# Reading a nanobody interface on a CopG family regulator

The surface this nanobody covers is mostly helical, with short loops and a mix of hydrophobic side chains and glutamates. It belongs to a CopG family transcriptional regulator from Deinococcus, possibly a single domain of that protein. All structures and binding effects here are computed, and none is measured.

Target: MTQVKFGRHLHEKPPFEINDLTFSGLPLSLAEERRLATSGEGETEADLMNAVLDALAEVLNARAQGRHVDAGWLTENLAPADVEGILDYLRTGTAS

Starting nanobody: QVQLQESGGGLVQPGGSLRLSCAASGSIGSLKIPGWYRQTPGNQRELVATIDFLDITKYADSLKGRFTISRENAENTVYLQMNSLKPEDTAIYYCKYSMMNDDWDFDPYWGQGTQVTVSS

Predicted complex (target, then binder):
Amino acid sequence: MTQVKFGRHLHEKPPFEINDLTFSGLPLSLAEERRLATSGEGETEADLMNAVLDALAEVLNARAQGRHVDAGWLTENLAPADVEGILDYLRTGTAS
Amino acid sequence: QVQLQESGGGLVQPGGSLRLSCAASGSIGSLKIPGWYRQTPGNQRELVATIDFLDITKYADSLKGRFTISRENAENTVYLQMNSLKPEDTAIYYCKYSMMNDDWDFDPYWGQGTQVTVSS
């Protein structure tokens, strides 16, 4: 018997890697979207990026299949363009 | 190598409206914070509005409610809708893009400015 199902997990995308670490492709939750959207309120441009990297680390760690990461690791292991690419991957499911 | 093309300035009566546009072209980075600043003679440029890569907007406190920043990502264009214009809004309005470089710092890029004059 066929059932109609809903849930964020039904839209999970393939896992992805940052260097030697693997993360699940679970789409962003509404709570995660809010965390990202509020991360830089009231901040300077420099503080905005640091706040965004902290929020991204939380998002990635919720998907980590190995050890956890932090903002420092992200600046050493991502190019700046990768920040937007990871977020787009987790929001839309279409990679460009 | 970023080029900014501003448009939409001009002369308007008090209470009127204008919409400024800034189209960015060239080597546009992925992490950017476009915005608008304005300057009157003898003063430093002051913030009008920014919209960052998370769609968070900031406004100068005195302008909130009258001015609205928005953007169109497909064309790398940022807009400033200015309503209920007052003579004190008379200034040169500058488009700015702050763009992330490979060292995780923002580099500023400025347009040439467009004059907005509010008078009877």

Numbering runs sequentially along each chain, without an antibody scheme. Changes are always in the binder. Each variant is built on and compared with the reference, the best design so far.

## I33L/S98T

Problem: Predict the consequence of I33L/S98T for target engagement.

Solution: Probably no change in predicted engagement, so the reference stays. In CDR1, leucine keeps isoleucine's contact with target E45 and adds L48. In CDR3, threonine preserves serine's hydrogen bond to E45 and also packs against it. Small losses elsewhere may offset these gains.

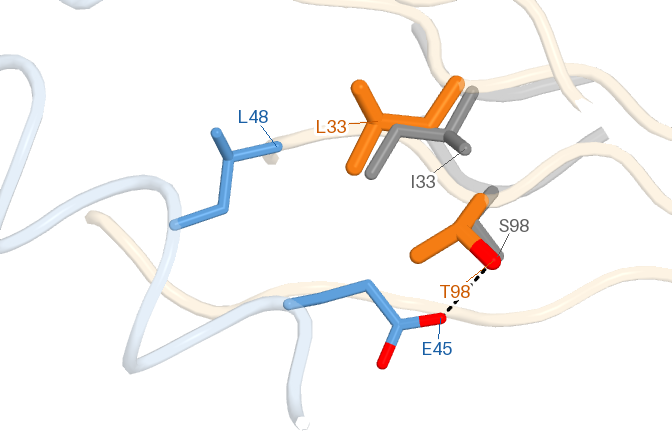
I33L/S98T beside target E45 and L48, with old side chains gray, new ones orange and target residues blue. These views use one predicted model apiece and draw its polar contacts as dashes; the text goes by what most predictions agree on, which may be fewer bonds.

## S30R/S98K

Problem: Does S30R/S98K bind less well than the reference?

Solution: Yes, far less well in the prediction, which finds no reliable binding arrangement. The CDR1 serine lay against target A81 and E84, and the CDR3 serine bonded to E45. Positive charges look attractive near glutamates, but these long side chains may not fit.

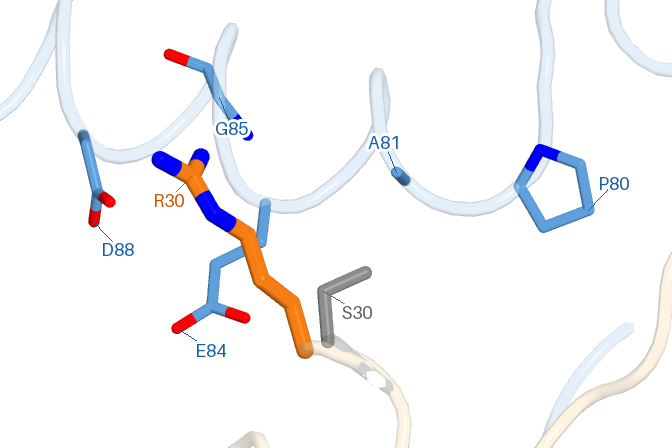
S30R with target P80, A81 and E84.

## S30A/D52N/P108D

Problem: Does S30A/D52N/P108D favour binding or disfavour it?

Solution: It favours predicted binding and becomes the reference. Alanine sits against target P80 and A81, while neighbouring binder L31 gains a backbone hydrogen bond to target E84. In CDR2, asparagine trades aspartate's packing on target L48 for a hydrogen bond to the G40 backbone, which its amide can donate. The new CDR3 aspartate lies near target E45, a repulsion the combination apparently tolerates.

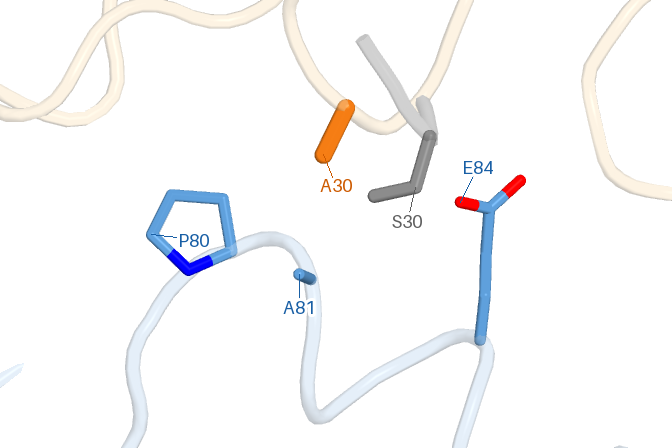
S30A with target P80, A81 and E84.

## N52S/M100T/W104D

Problem: What does N52S/M100T/W104D do to target engagement?

Solution: Predicted engagement is much weaker, with no dependable pose. Binder N52 bonded to target G40, and M100 touched M49 and P80. The CDR3 tryptophan spanned target M49, L53 and much of the T75 to V83 stretch, also bonding to the T75 backbone. Aspartate seems ill suited to that hydrophobic patch, though the other changes may contribute.

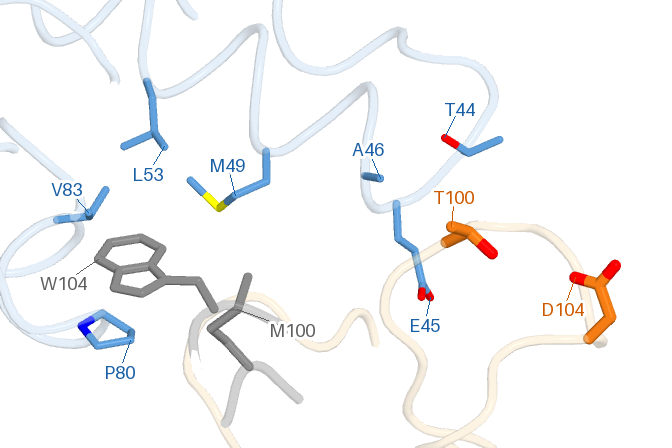
W104D/M100T overlaid on the reference pose, with target M49, L53, P80 and V83.

## L31I/K96R

Problem: Does L31I/K96R bind less well than the reference?

Solution: Yes, predicted binding falls. In CDR3, arginine forms a salt bridge with target E45, which lysine only grazed, but binder S98 loses its bond there. In CDR1, isoleucine keeps target M49 and P80 while losing V83 and E84, backbone bond included. Branching nearer the backbone may shorten its reach.

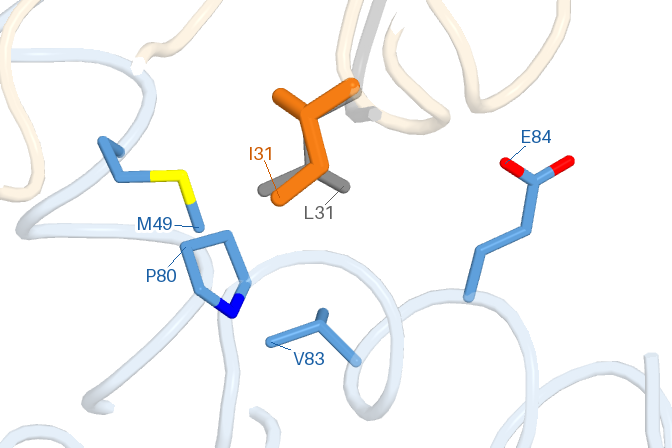
L31I with target M49, P80, V83 and E84.

## G29R/P34T/I56R

Problem: Is G29R/P34T/I56R favourable for binding?

Solution: The model disfavours it. Neither CDR1 position makes lasting contact, before or after. In CDR2, isoleucine rested on target A37 and G40, whereas arginine bonds to the A37 backbone and forms a salt bridge with E41. However, binder A30 loses its packing and L31 its backbone bond, which may outweigh those gains.

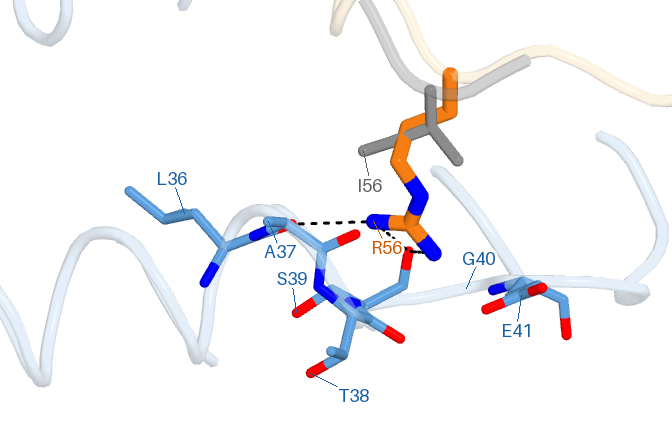
I56R with target A37, T38, G40 and E41.

## L54E/W104V/D108K

Problem: Predict how L54E/W104V/D108K affects engagement.

Solution: Probably much weaker engagement, as no convincing complex emerges. The CDR2 leucine only brushed the target, and lysine should relieve the repulsion with target E45. Valine, though hydrophobic, offers neither tryptophan's broad face nor its hydrogen-bond donor, making that change a likely suspect.

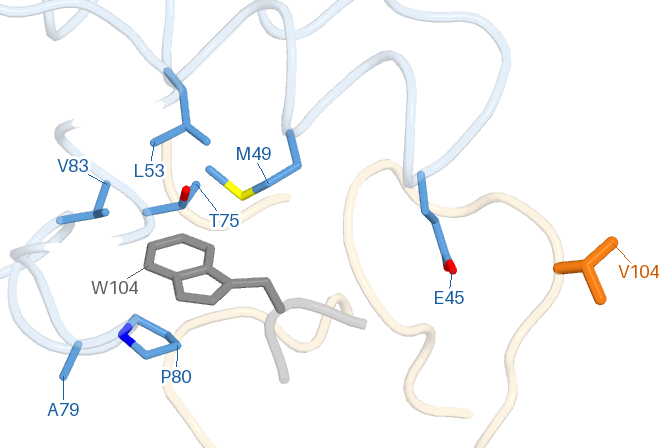
W104V overlaid on the reference pose, with target M49, L53, T75, P80 and V83.

## A30M/L31I/F53L

Problem: Does A30M/L31I/F53L bind less well than the reference?

Solution: Yes, far less well by computation, and the pose is uncertain. Binder A30 and L31 met the target around P80, while F53 in CDR2 covered target L48, M49 and V52. Every replacement is hydrophobic, which suggests that shape matters too.

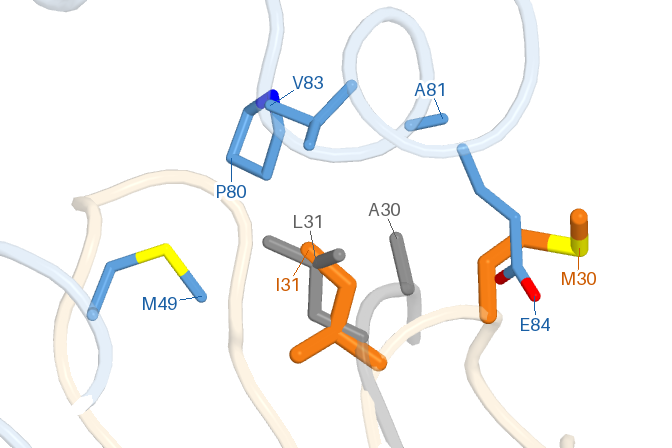
L31I/A30M with target M49, P80, A81, V83 and E84.

## A30S/P34M/N52D

Problem: Does A30S/P34M/N52D favour binding or disfavour it?

Solution: It disfavours predicted binding. Serine gains a hydrogen bond to target E84 but loses P80. Aspartate returns to target L48 and gives up the G40 bond, while methionine makes no lasting contact. The result supports binder A30 and N52 as a pair without separating their effects.

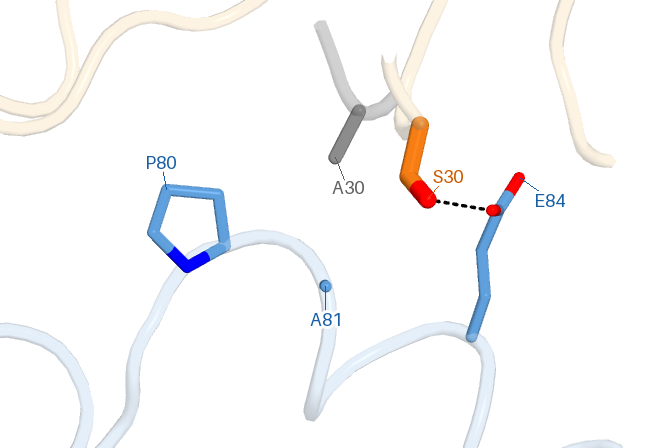
A30S with target P80, A81 and E84.

## P34M/D102E/F106Y

Problem: What is the consequence of P34M/D102E/F106Y for engagement?

Solution: Probably stronger engagement, and this becomes the reference. In CDR3, tyrosine packs on target E45 as phenylalanine did, and the longer glutamate just reaches A79 and P80. Methionine remains out of contact. Binder F53 exchanges target L48 for E84, and binder I56 adds target E41. These modest shifts do not clearly explain the gain.

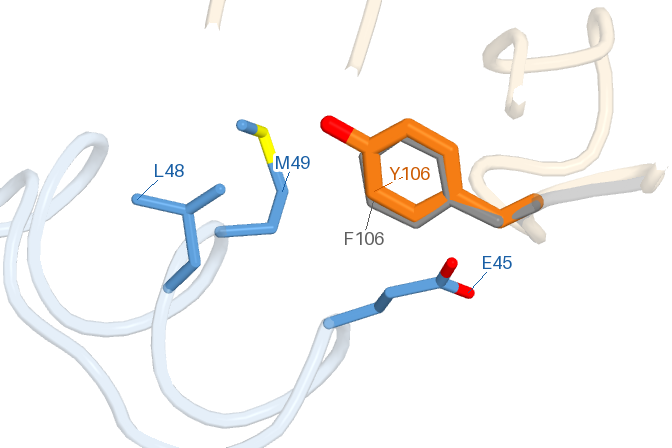
F106Y with target E45, L48 and M49.

## A30L/K58N/D108H

Problem: Does A30L/K58N/D108H bind less well than the reference?

Solution: Yes, modelled binding drops sharply. Histidine replaces a repulsion with packing on target E45, but leucine loses P80, and the shorter asparagine in CDR2 loses lysine's bond to the G42 backbone. Binder N52 and F53 also shed contacts, suggesting that CDR2 is unseated.

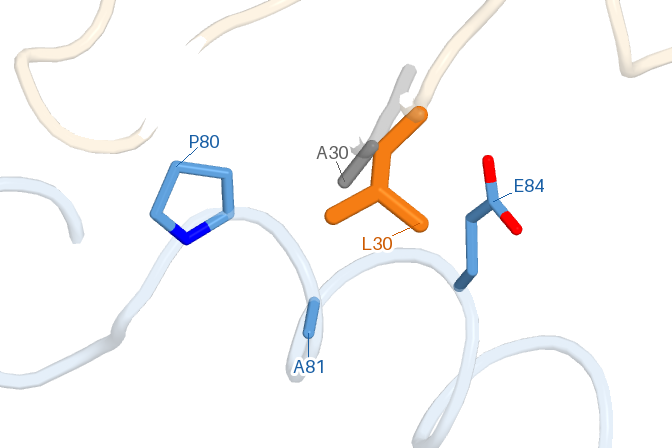
A30L with target P80, A81 and E84.

## F53I/I56T

Problem: Does F53I/I56T help binding or hinder it?

Solution: It greatly hinders predicted binding. Isoleucine retains target E84 but loses the ring's contacts with M49 and V52. Threonine bonds to the target A37 backbone yet no longer reaches E41. CDR1 packing thins as well, so the ring may help seat both loops.

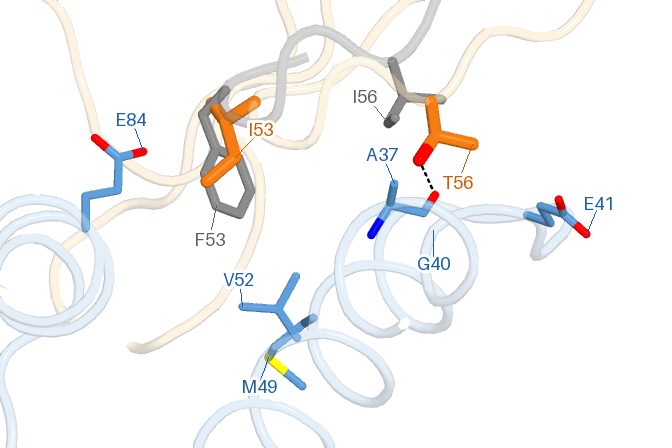
I56T/F53I with target A37, G40, E41, M49, V52 and E84.

## N52T/S98P/Y106S

Problem: Predict the effect of N52T/S98P/Y106S on engagement.

Solution: Probably far weaker engagement, with no settled pose. The changes remove the amide bonded to target G40, along with the hydroxyl and ring that met E45. Proline may also distort CDR3, so the cause cannot be isolated.

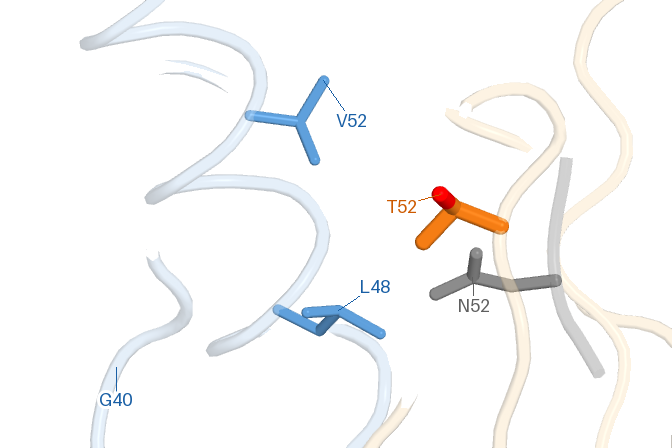
N52T with target G40, L48 and V52.

## F53L/M100L/N101Q

Problem: Does F53L/M100L/N101Q bind less well than the reference?

Solution: Yes, according to the prediction. In CDR3, leucine preserves methionine's contacts with target M49 and P80, and glutamine skims P80 as asparagine did. The CDR2 leucine loses target M49 and V52, and CDR1 loosens again, pointing toward the missing ring.

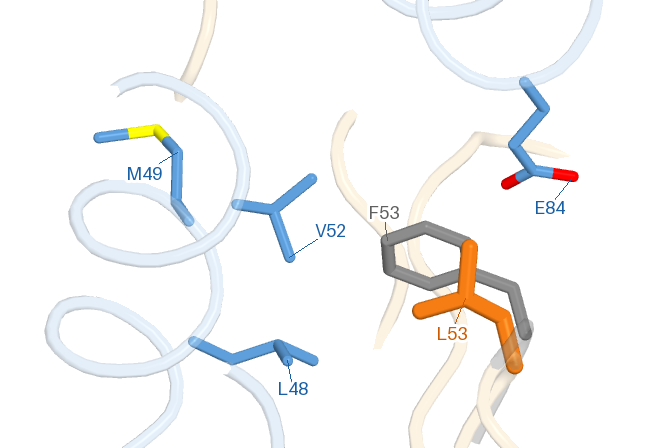
F53L with target L48, M49, V52 and E84.

## I33V/F53Q

Problem: Does I33V/F53Q favour binding or disfavour it?

Solution: It strongly disfavours computed binding, leaving no trustworthy arrangement. Valine shortens a side chain that lay on target E45 and L48. Glutamine puts a polar group where phenylalanine covered target M49 and V52. Both plausibly erode hydrophobic packing.

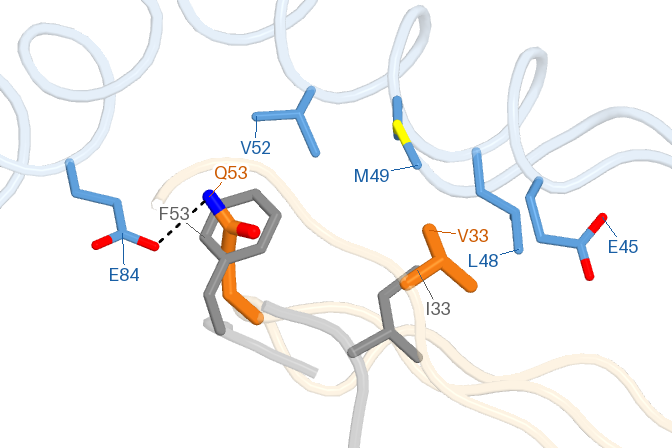
I33V/F53Q with target E45, L48, M49, V52 and E84.

## A30I/I56M

Problem: How does A30I/I56M change target engagement?

Solution: Predicted engagement weakens. Isoleucine keeps alanine's contacts with target P80 and A81, and methionine shifts from A37 to T38 while retaining G40 and E41. Binder N52 loses its bond to target G40, perhaps because the added bulk displaces CDR2.

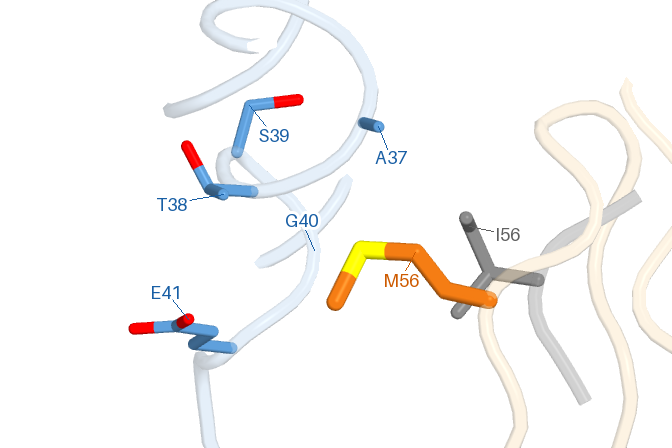
I56M with target A37, T38, G40 and E41.

## I56V/S98A

Problem: Does I56V/S98A bind less well than the reference?

Solution: No, it is predicted to bind better and becomes the reference. Valine covers target A37, G40 and E41 just as isoleucine did. Alanine gives up serine's hydrogen bond to target E45 and hardly touches it. That bond is evidently dispensable here, although the contacts leave the improvement unexplained.

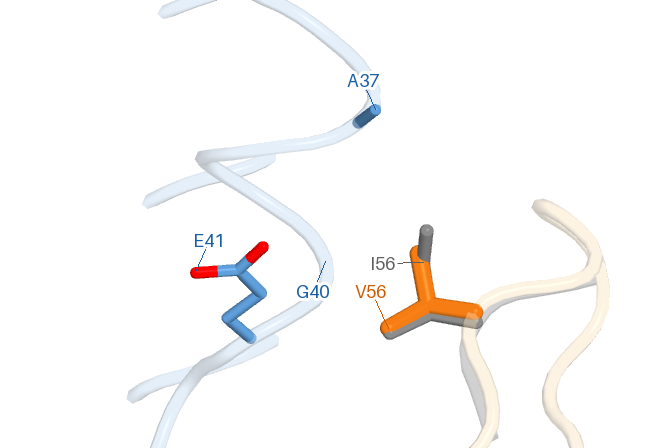
I56V with target A37, G40 and E41.

## N52F/V56R/Y106F

Problem: Is N52F/V56R/Y106F favourable for binding?

Solution: The model strongly disfavours it. The CDR2 phenylalanine packs on target L48 in place of asparagine's G40 bond. Arginine exchanges valine's packing for bonds to the target S39 and G40 backbone. The CDR3 phenylalanine keeps target E45 but lacks the M49 contact that tyrosine makes in this reference. CDR1 also loses target E84, suggesting a wider shift.

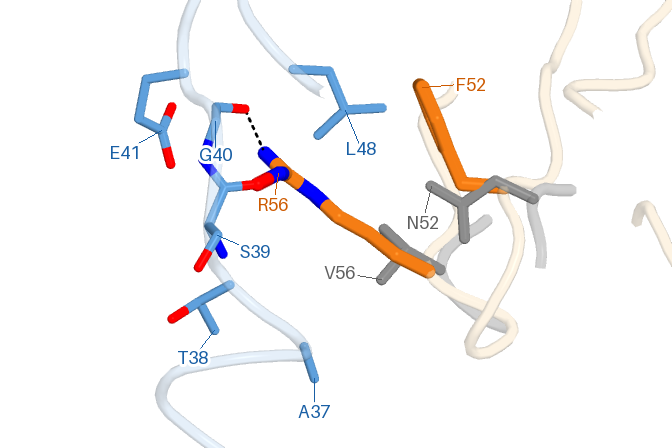
V56R/N52F with target A37, S39, G40, E41 and L48.

## S30A/P34M/D52N/I56V/S98A/D102E/F106Y/P108D

The best design overall carries these changes from the start. Its predicted binding is far better, and its modelled interface is moderately confident.

Final nanobody: QVQLQESGGGLVQPGGSLRLSCAASGSIGALKIMGWYRQTPGNQRELVATINFLDVTKYADSLKGRFTISRENAENTVYLQMNSLKPEDTAIYYCKYAMMNEDWDYDDYWGQGTQVTVSS

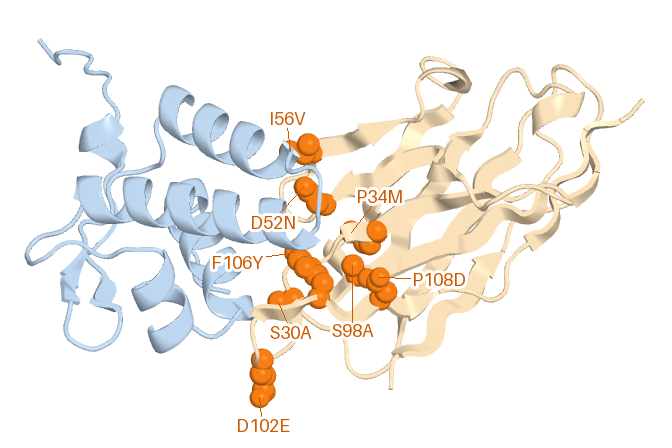
The final complex, with the target pale blue, the binder pale orange and side chains that differ from the start as orange spheres.

## What this target asks of a binder

The predictions favour broad hydrophobic coverage: binder W104 across target L53 and the T75 to V83 stretch, L31 and M100 against target M49 and P80, and the F53 ring against target V52 and E84. Every variant replacing binder W104, L31 or F53 fares worse, though always with other changes present.

Compact nonpolar side chains are preferred at the edges, with binder A30 against target P80 and A81, and V56 against target A37, G40 and E41. Binder N52 and K58 supply hydrogen-bond donors for the target backbone at G40 and G42.

Around target E45, the favoured design packs binder I33 and Y106, keeps position 98 small and forms a salt bridge through K96. It tolerates D108 nearby.

The predictions discourage bulk at binder position 30, long side chains at 56, and loss of the aromatic rings. They also caution against adding positive charge simply because a glutamate is close, since a new salt bridge can come with lost contacts elsewhere.